Sequence changes in a minibinder against an acyl-CoA-binding protein-like target

Target, acyl-CoA-binding protein-like from Eleutherodactylus coqui: MAEAAFQRAKELVRQLRCKPSDVVEVEFNALVKQAHLGNVNTKRPPLRELLARLEWDAWKRLEGTSQSDAMIRCINMAEELRLKDCKP

Starting binder: MSFDELFEEAERALEEFLESGDTLAYLRFREARREMKRLNGGDEAERLILEFVDRFDNPGPDVDPEEDDAGLYAEMRRYFRRLKRVARRQ

All structures and binding outcomes here are computed predictions, and none comes from an assay.

1. The starting binder, the initial incumbent, receives L27Y/F56L/D64F. Its Leu27, in helix 2, lies against target Asp22, Val26 and Leu54, while Phe56 in helix 3 grazes target Leu50 and loop residue Asp64 grazes target Arg48. Computationally, this design binds less favorably than the incumbent. Tyr27 hydrogen-bonds to target Asp22, Phe64 meets target Leu47 and Arg48, and Leu56 has no steady partner. The pose shifts, separating binder Thr23 from target Asp57 and binder Tyr26 from target Leu54. The added bulk may displace helix 2.

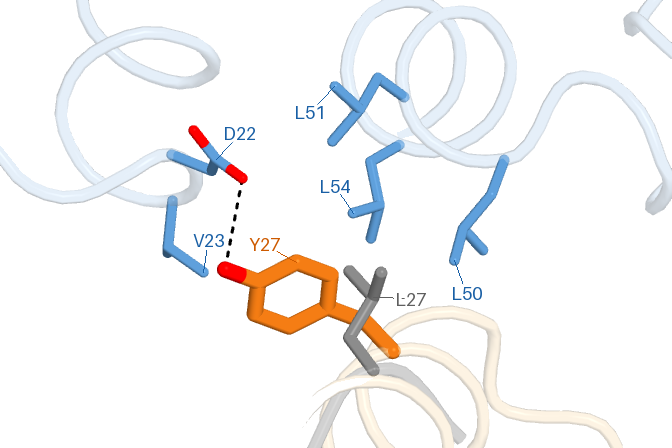
L27Y near target Asp22, Val23, Leu50, Leu51 and Leu54, with the old binder laid onto the new pose, the old side chain gray, the new one orange and target residues blue. Only one of the repeated predictions is pictured each time, with dashes for its possible hydrogen bonds; a bond that most other predictions lack is treated as absent in the text.

2. E67I replaces a binder loop glutamate that only brushes target Arg48. Once it is made, the binder is predicted to grip the target more tightly than the incumbent does. Ile67 makes the same marginal contact, so the contacts do not explain the gain. E67I is carried forward.

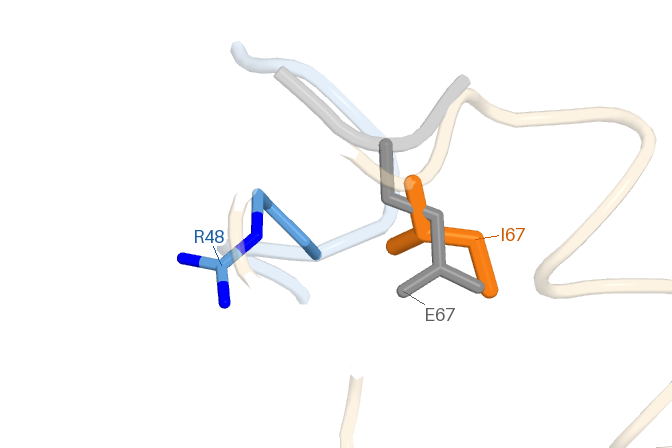
E67I beside target Arg48.

3. T23A alters a helix 2 threonine that rests against target Arg53, Leu54 and Asp57 and hydrogen-bonds to that aspartate. In silico, affinity declines sharply relative to the incumbent. Ala23 still reaches target Leu54 and Asp57 but loses the hydrogen bond and the Arg53 contact. Threonine probably suits this spot because it offers both a hydroxyl for the carboxylate and a methyl group for packing.

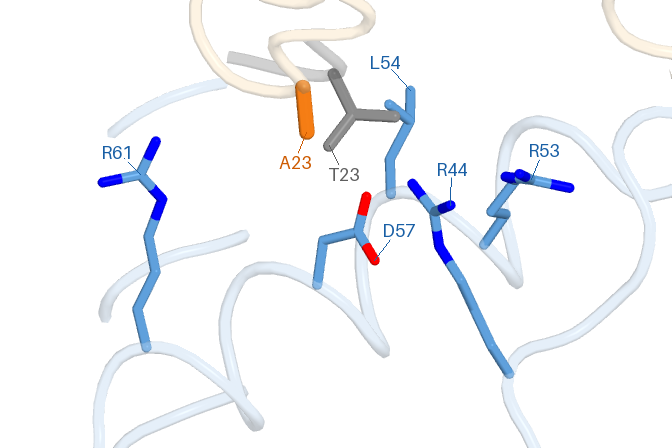
T23A among target Arg44, Arg53, Leu54, Asp57 and Arg61.

4. In L27I/E31W/P59A, binder Leu27 starts against target Asp22, Val26 and Leu54, and loop residue Pro59 against target Arg48. Glu31, in helix 2, touches target Ser21 and hydrogen-bonds to the backbone of target Asp22, close to its like charge. The combination is predicted to reduce affinity. Ile27 keeps the leucine's partners and adds target Val23, and Ala59 forms a backbone hydrogen bond with target Arg48, but Trp31 only skims target Asp22. Binder Arg34 also loses its bond to the backbone of target Pro20. Weaker polar pairing here may outweigh the additions, though no change is isolated.

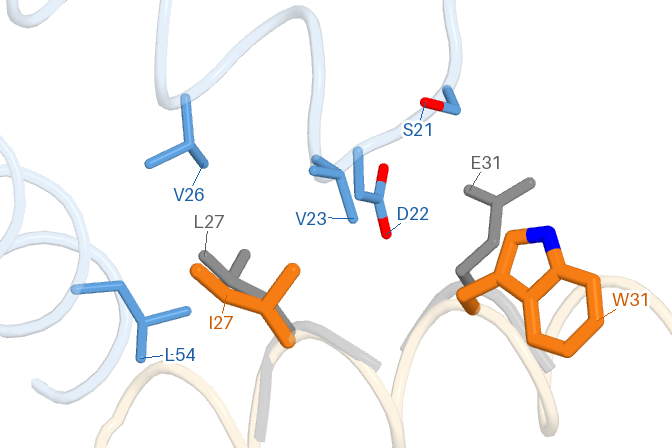
L27I and E31W near target Ser21, Asp22, Val23, Val26 and Leu54.

5. The next design is L24N/R34M/D69A. In helix 2, Leu24 grazes target Arg61, and Arg34 bonds to the backbone of target Lys19 and Pro20 and forms a salt bridge with target Asp22. In helix 4, Asp69 hydrogen-bonds to the backbone of target Leu47 and pairs with target Arg53. Predicted affinity falls far below the incumbent's. The complex cannot be placed reliably, so new contacts are unknown. Neither methionine nor alanine can form a salt bridge, a plausible cause, but the effects cannot be separated.

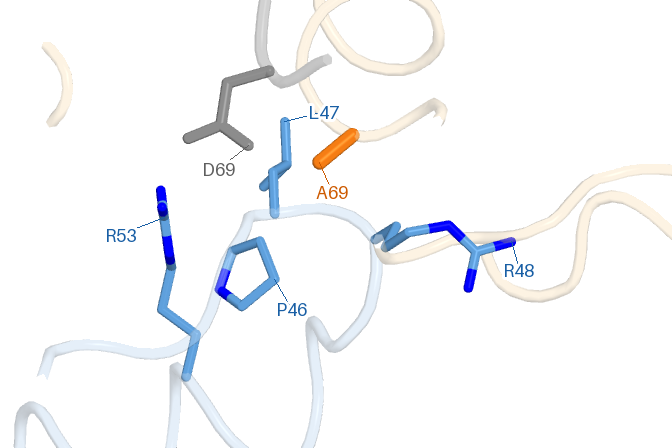
D69A near target Pro46, Leu47, Arg48 and Arg53, with the variant laid onto the earlier design's pose.

6. T23S/L24I/R30Q falls wholly within helix 2, where Thr23 bonds to target Asp57, Leu24 brushes target Arg61 and Arg30 forms a salt bridge with target Asp22. Computationally, the design binds far less favorably than the incumbent. No dependable pose emerges. Serine keeps a hydroxyl but lacks threonine's methyl group, and glutamine lacks arginine's charge; either loss could matter.

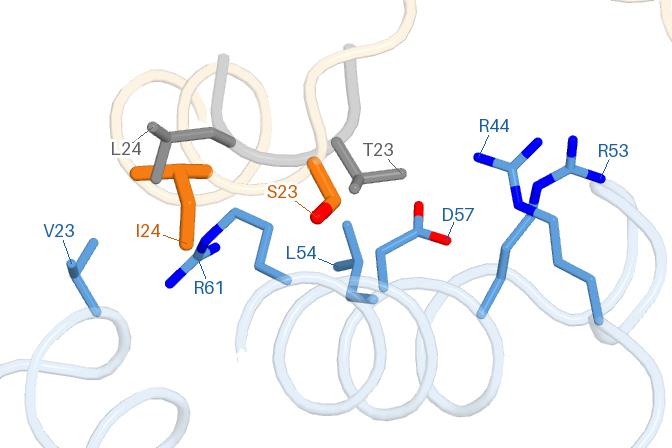
T23S and L24I near target Val23, Arg44, Arg53, Leu54, Asp57 and Arg61.

7. Y26F/P59K/P65E changes Tyr26, which lies on target Leu50 and Leu54 from helix 2, and loop residues Pro59 and Pro65, which contact target Arg48, the latter faintly. With these in place, the binder is expected to hold the target much more loosely. Phe26 keeps both leucines, Lys59 has no lasting contact, and the Glu65 backbone bonds to target Arg48. These modest differences hardly explain so large a drop. Removing both prolines may loosen the loop, or the tyrosine hydroxyl may have an unseen role.

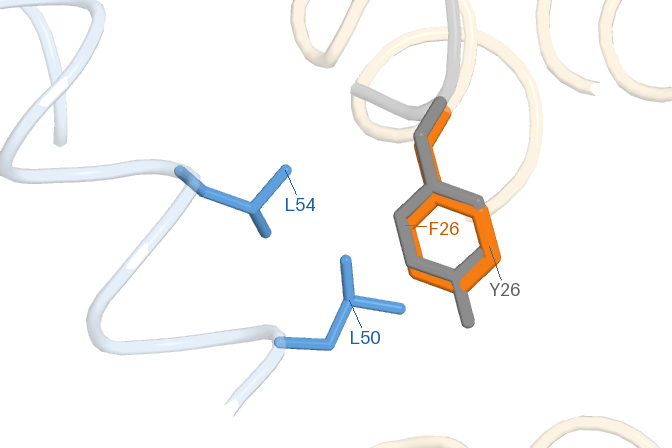
Y26F beside target Leu50 and Leu54.

8. R34V/F56Y/D57L replaces binder Arg34, which engages target Lys19, Pro20 and Asp22, and helix 3 residues Phe56 and Asp57, which graze target Leu50 and contact target Leu51, respectively. In silico, affinity drops steeply from the incumbent's. Val34 and Tyr56 make no steady contact, and Leu57 meets target Leu50 instead of Leu51. Valine's poor helix propensity and the lost acid at binder position 57 are both possible causes.

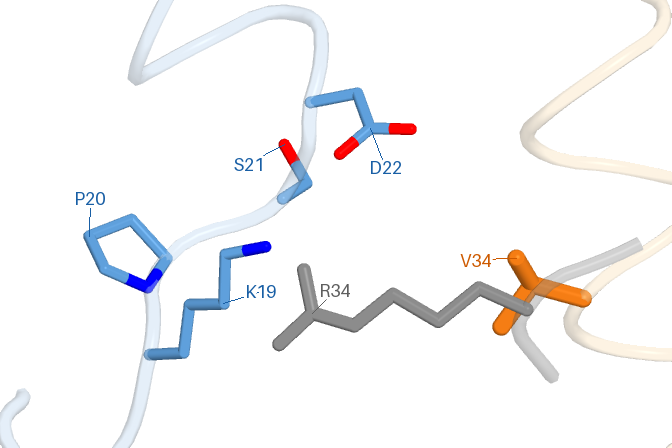
R34V near target Lys19, Pro20, Ser21 and Asp22.

9. In E8R/N40G/D57E, only binder Asp57 has a steady partner beforehand, target Leu51; Glu8 in helix 1 and Asn40 in a loop have none. For the modelled complex, the set is affinity-enhancing. Glu57 keeps target Leu51, while Arg8 and Gly40 stay out of contact. The contacts offer no explanation, although glutamate generally suits helices better than aspartate, and glycine can ease a turn. All three changes enter the incumbent.

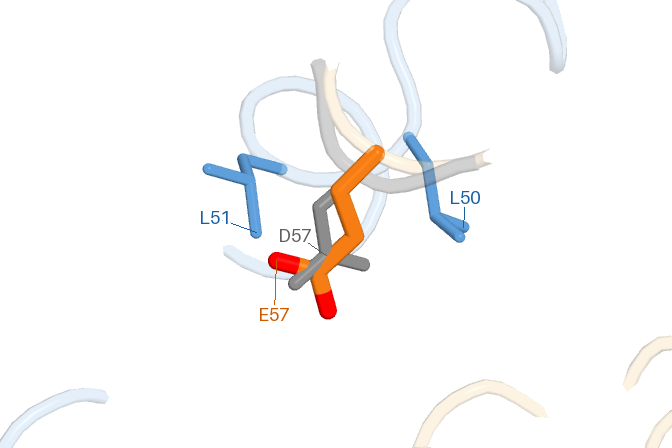
D57E beside target Leu50 and Leu51.

10. P59S/D69G/L72F involves binder Pro59, now only brushing target Arg48, and two helix 4 residues. Asp69 contacts target Pro46, bonds to the Leu47 backbone and pairs with Arg53, while Leu72 lies against target Leu47 and Arg48. Predicted affinity decreases greatly relative to the incumbent. Ser59 loses contact, Gly69 merely skims target Leu47, and Phe72 keeps only that leucine, from which binder Met76 separates. As in design 5, removing Asp69 accompanies a large loss, suggesting that it anchors helix 4, though neither design isolates it.

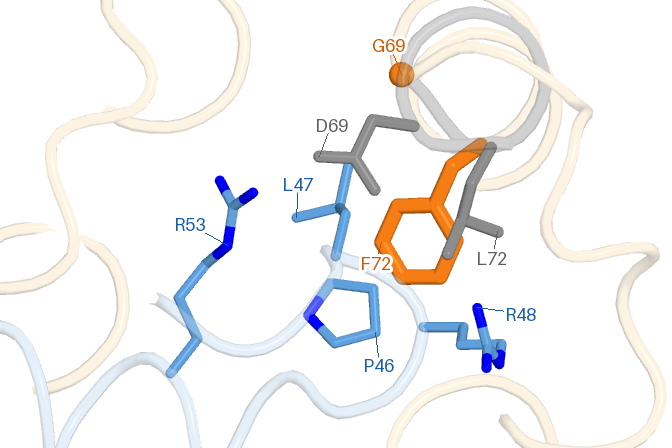
D69G and L72F near target Pro46, Leu47, Arg48 and Arg53.

11. E11V/E31D/V63I shortens binder Glu31, which touches target Ser21 and bonds to the target Asp22 backbone. Glu11 in helix 1 and Val63 in a loop have no steady partners. Computationally, the design binds more favorably than the incumbent. Asp31 hydrogen-bonds to the backbone of both target Asp22 and Val23, and binder Leu24 moves from target Arg61 to Val23. The shorter carboxylate may fit the exposed amides at the start of this target helix, despite the nearby like charge. Val11 and Ile63 remain out of contact but could contribute indirectly. All three are kept.

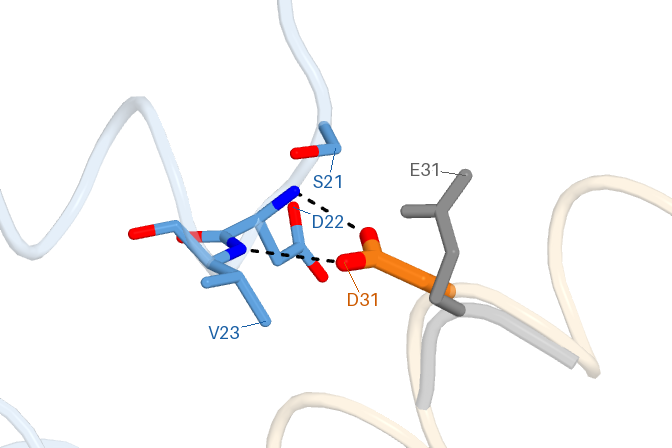
E31D near target Ser21, Asp22 and Val23.

12. L24I exchanges the binder leucine now resting on target Val23 for its isomer. The binder is predicted to grip about as tightly as the incumbent does. Ile24 contacts target Arg61 instead, apparently an even trade. This suggests that the loss in design 6 owes more to T23S or R30Q. Leu24 stays.

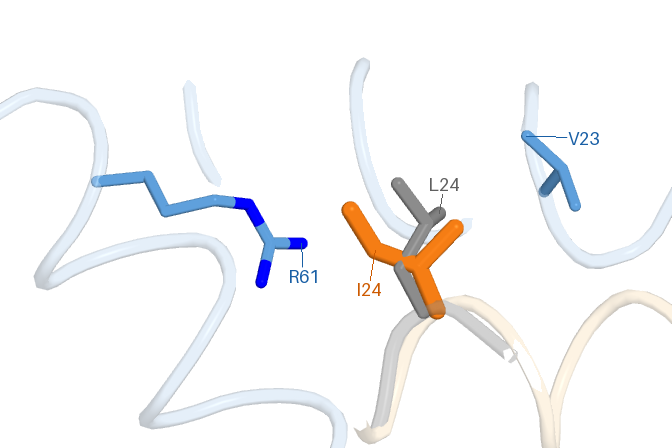
L24I near target Val23 and Arg61.

13. T23R/D64Q/P65S replaces binder Thr23, the hydrogen-bond partner of target Asp57, along with Asp64, whose backbone bonds to target Arg48, and Pro65, which grazes that arginine. In silico, affinity declines relative to the incumbent. Arg23 forms a salt bridge with target Glu27 and touches target Leu54, Asp57 and Ala58, but it loses the hydrogen bond and approaches the like charge of target Arg61. The backbone bond to target Arg48 passes from binder position 64 to Ser65. The new salt bridge apparently does not make up for threonine's compact fit, although the loop changes may contribute.

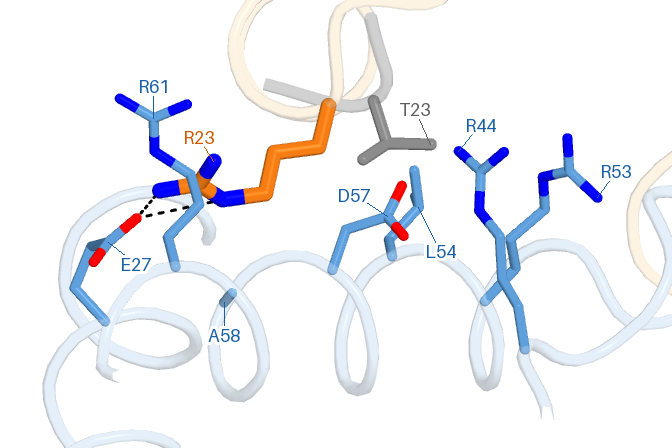
T23R among target Glu27, Arg44, Arg53, Leu54, Asp57, Ala58 and Arg61.

14. D31K reverses the charge of the binder residue that touches target Ser21 and bonds to the backbone of target Asp22 and Val23. The change is computed to reduce affinity. Lys31 finds no steady partner, even with target Asp22 nearby. Lysine cannot accept hydrogen bonds from backbone amides, so fitting the backbone seems to matter more here than opposing the neighboring charge.

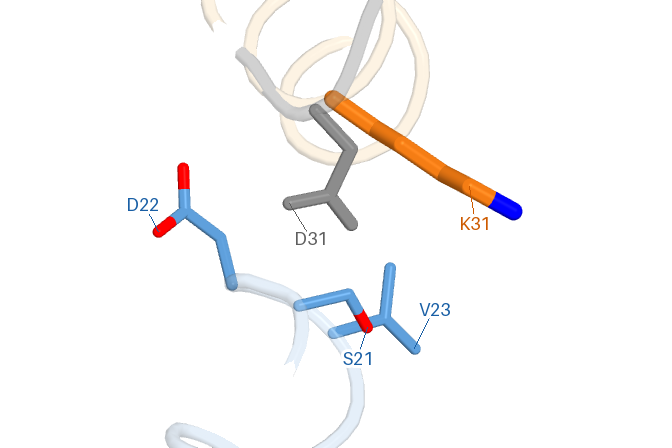
D31K near target Ser21, Asp22 and Val23.

15. In E57K/P65V/Y73I, binder Glu57 begins against target Leu51, Pro65 brushes target Arg48, and Tyr73 in helix 4 lies on target Leu47. Predicted affinity is far lower than the incumbent's. Lys57 loses contact and Val65 remains marginal. Ile73 still meets target Leu47, but binder Met76 no longer does. Thinner packing around that leucine may contribute, as may losing the acid at binder position 57, which design 8 also lacks.

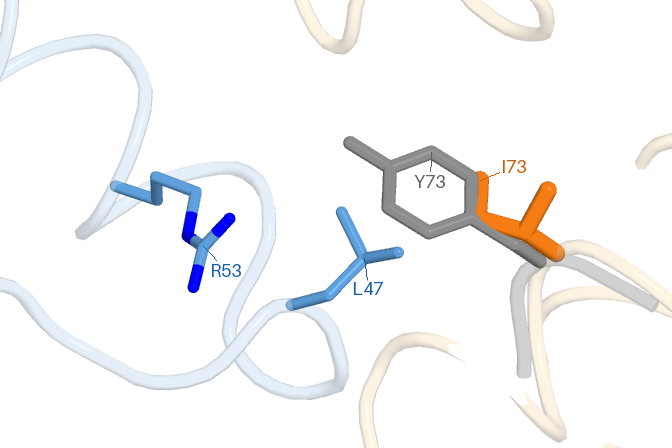
Y73I near target Leu47 and Arg53.

16. R34Q removes the binder arginine that pairs with target Asp22 and bonds to the target Pro20 backbone, close to the positive charge of target Lys19. Computationally, the design binds comparably to the incumbent. Gln34 has no steady contact, so relief from repulsion may offset the lost bonds. Losing these contacts is therefore unlikely by itself to explain designs 5 and 8. The incumbent is unchanged.

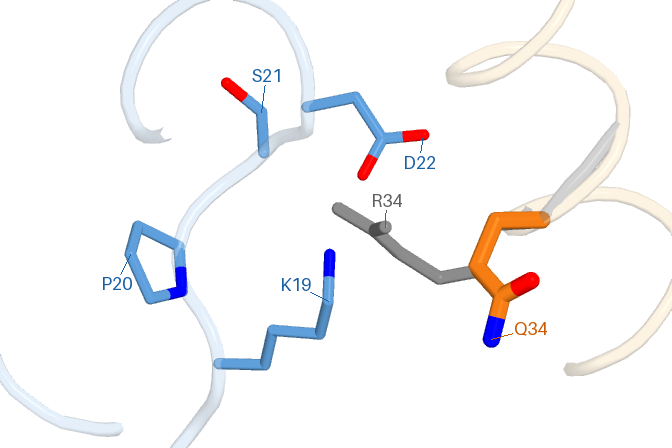
R34Q near target Lys19, Pro20, Ser21 and Asp22.

17. L24Y/L27A/D31Y alters binder Leu24, on target Val23; Leu27, against target Asp22, Val23, Val26 and Leu54; and Asp31, bonded to the backbone of target Asp22 and Val23. The expected grip is about as tight as the incumbent's. Tyr24 keeps target Val23, now also the sole partner of Ala27. Tyr31 lies against target Ser21 and Asp22 and bonds to the latter through its own backbone. Binder Phe17 and Arg30 gain target Leu50 and Leu51, respectively. These contacts and the aromatic rings may compensate for the smaller residue at position 27. The design is not adopted.

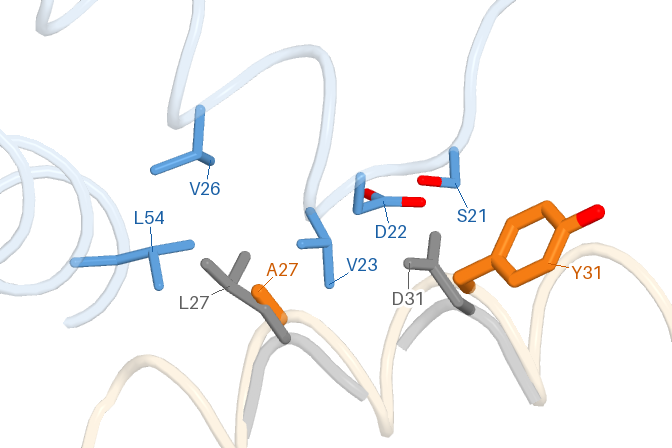
D31Y and L27A near target Ser21, Asp22, Val23, Val26 and Leu54.

18. L24K/P65Q/Y73M replaces binder residues that contact target Val23, graze target Arg48 and rest on target Leu47, respectively. In silico, affinity is on par with the incumbent's. Lys24 lies against target Arg61, Gln65 stays marginal, and Met73 maintains the contact with target Leu47. Binder positions 24 and 65 appear tolerant, and flexible methionine may stand in for tyrosine more readily than branched isoleucine. None of these changes is kept.

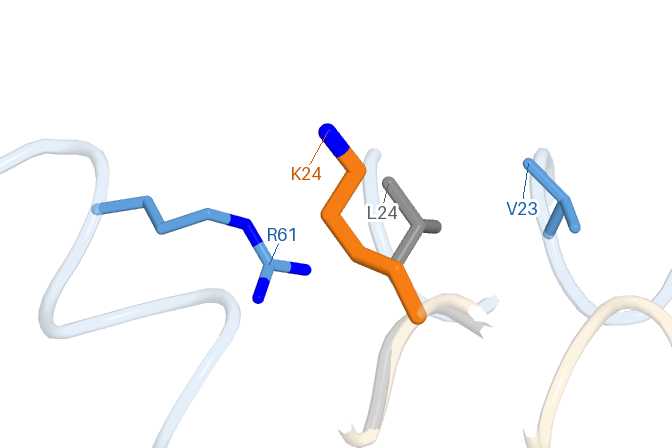
L24K near target Val23 and Arg61.

19. L27N/D31E/I67A changes binder Leu27, which spans target Asp22, Val23, Val26 and Leu54; Asp31, bonded to the target backbone; and Ile67, which brushes target Arg48. Predicted affinity decreases relative to the incumbent. Asn27 retains only target Val23. Glu31 hydrogen-bonds to target Ser21 but loses the backbone bonds, and Ala67 remains marginal. A polar residue on a greasy patch and an overlong acid are plausible costs, and the change also removes the isoleucine favored in design 2.

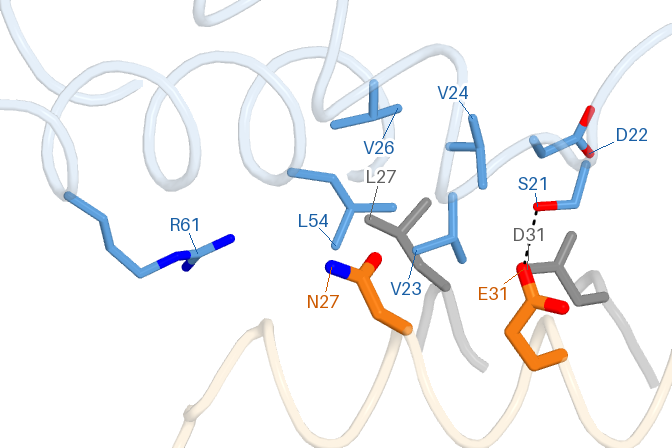
D31E and L27N near target Ser21, Asp22, Val23, Val24, Val26, Leu54 and Arg61.

The best design overall is design 11, which carries E8R/E11V/E31D/N40G/D57E/V63I/E67I. It is predicted to bind far better than the starting binder, with a confidently modelled interface.

Final binder: MSFDELFREAVRALEEFLESGDTLAYLRFRDARREMKRLGGGDEAERLILEFVDRFENPGPDIDPEIDDAGLYAEMRRYFRRLKRVARRQ

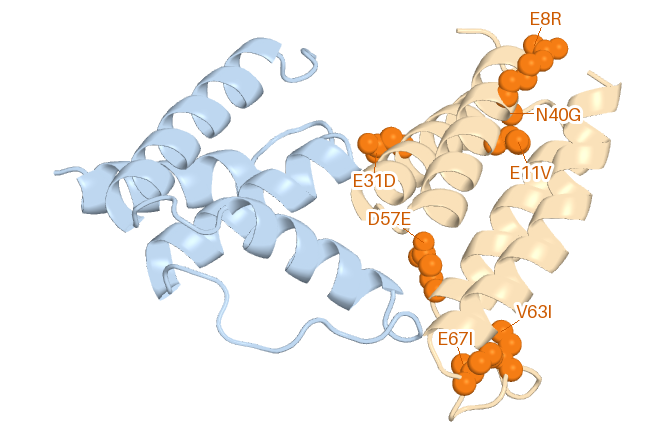
The whole final complex, with the target pale blue, the binder pale orange and side chains that differ from the start shown as orange spheres.

The predictions favor an interface carried by binder helices 2 and 4. On helix 2, position 23 calls for threonine, which bonds to target Asp57 while fitting against Arg53 and Leu54. Binder Tyr26 and Leu27 cover the nonpolar patch formed by target Val23, Val26, Leu50 and Leu54, and binder Arg30 pairs with target Asp22. Position 31 does best with a short acid facing the backbone of target Asp22 and Val23, although tyrosine there and alanine at 27 are tolerated together with Tyr24.

On helix 4, the predictions favor Asp69, which engages target Arg53 and the Leu47 backbone, with nonpolar side chains at 72, 73 and 76 around that leucine. They also favor an acid at binder position 57 and isoleucine at 67, for reasons the contacts leave open. Positions 24 and 65 allow variety, and 34 accepts glutamine.

The clearest changes to avoid, each predicted to weaken binding on its own, are alanine at 23 and lysine at 31. Removing Arg30, Pro59, Asp69 or the acid at 57 is also disfavored, though only on evidence from combined changes.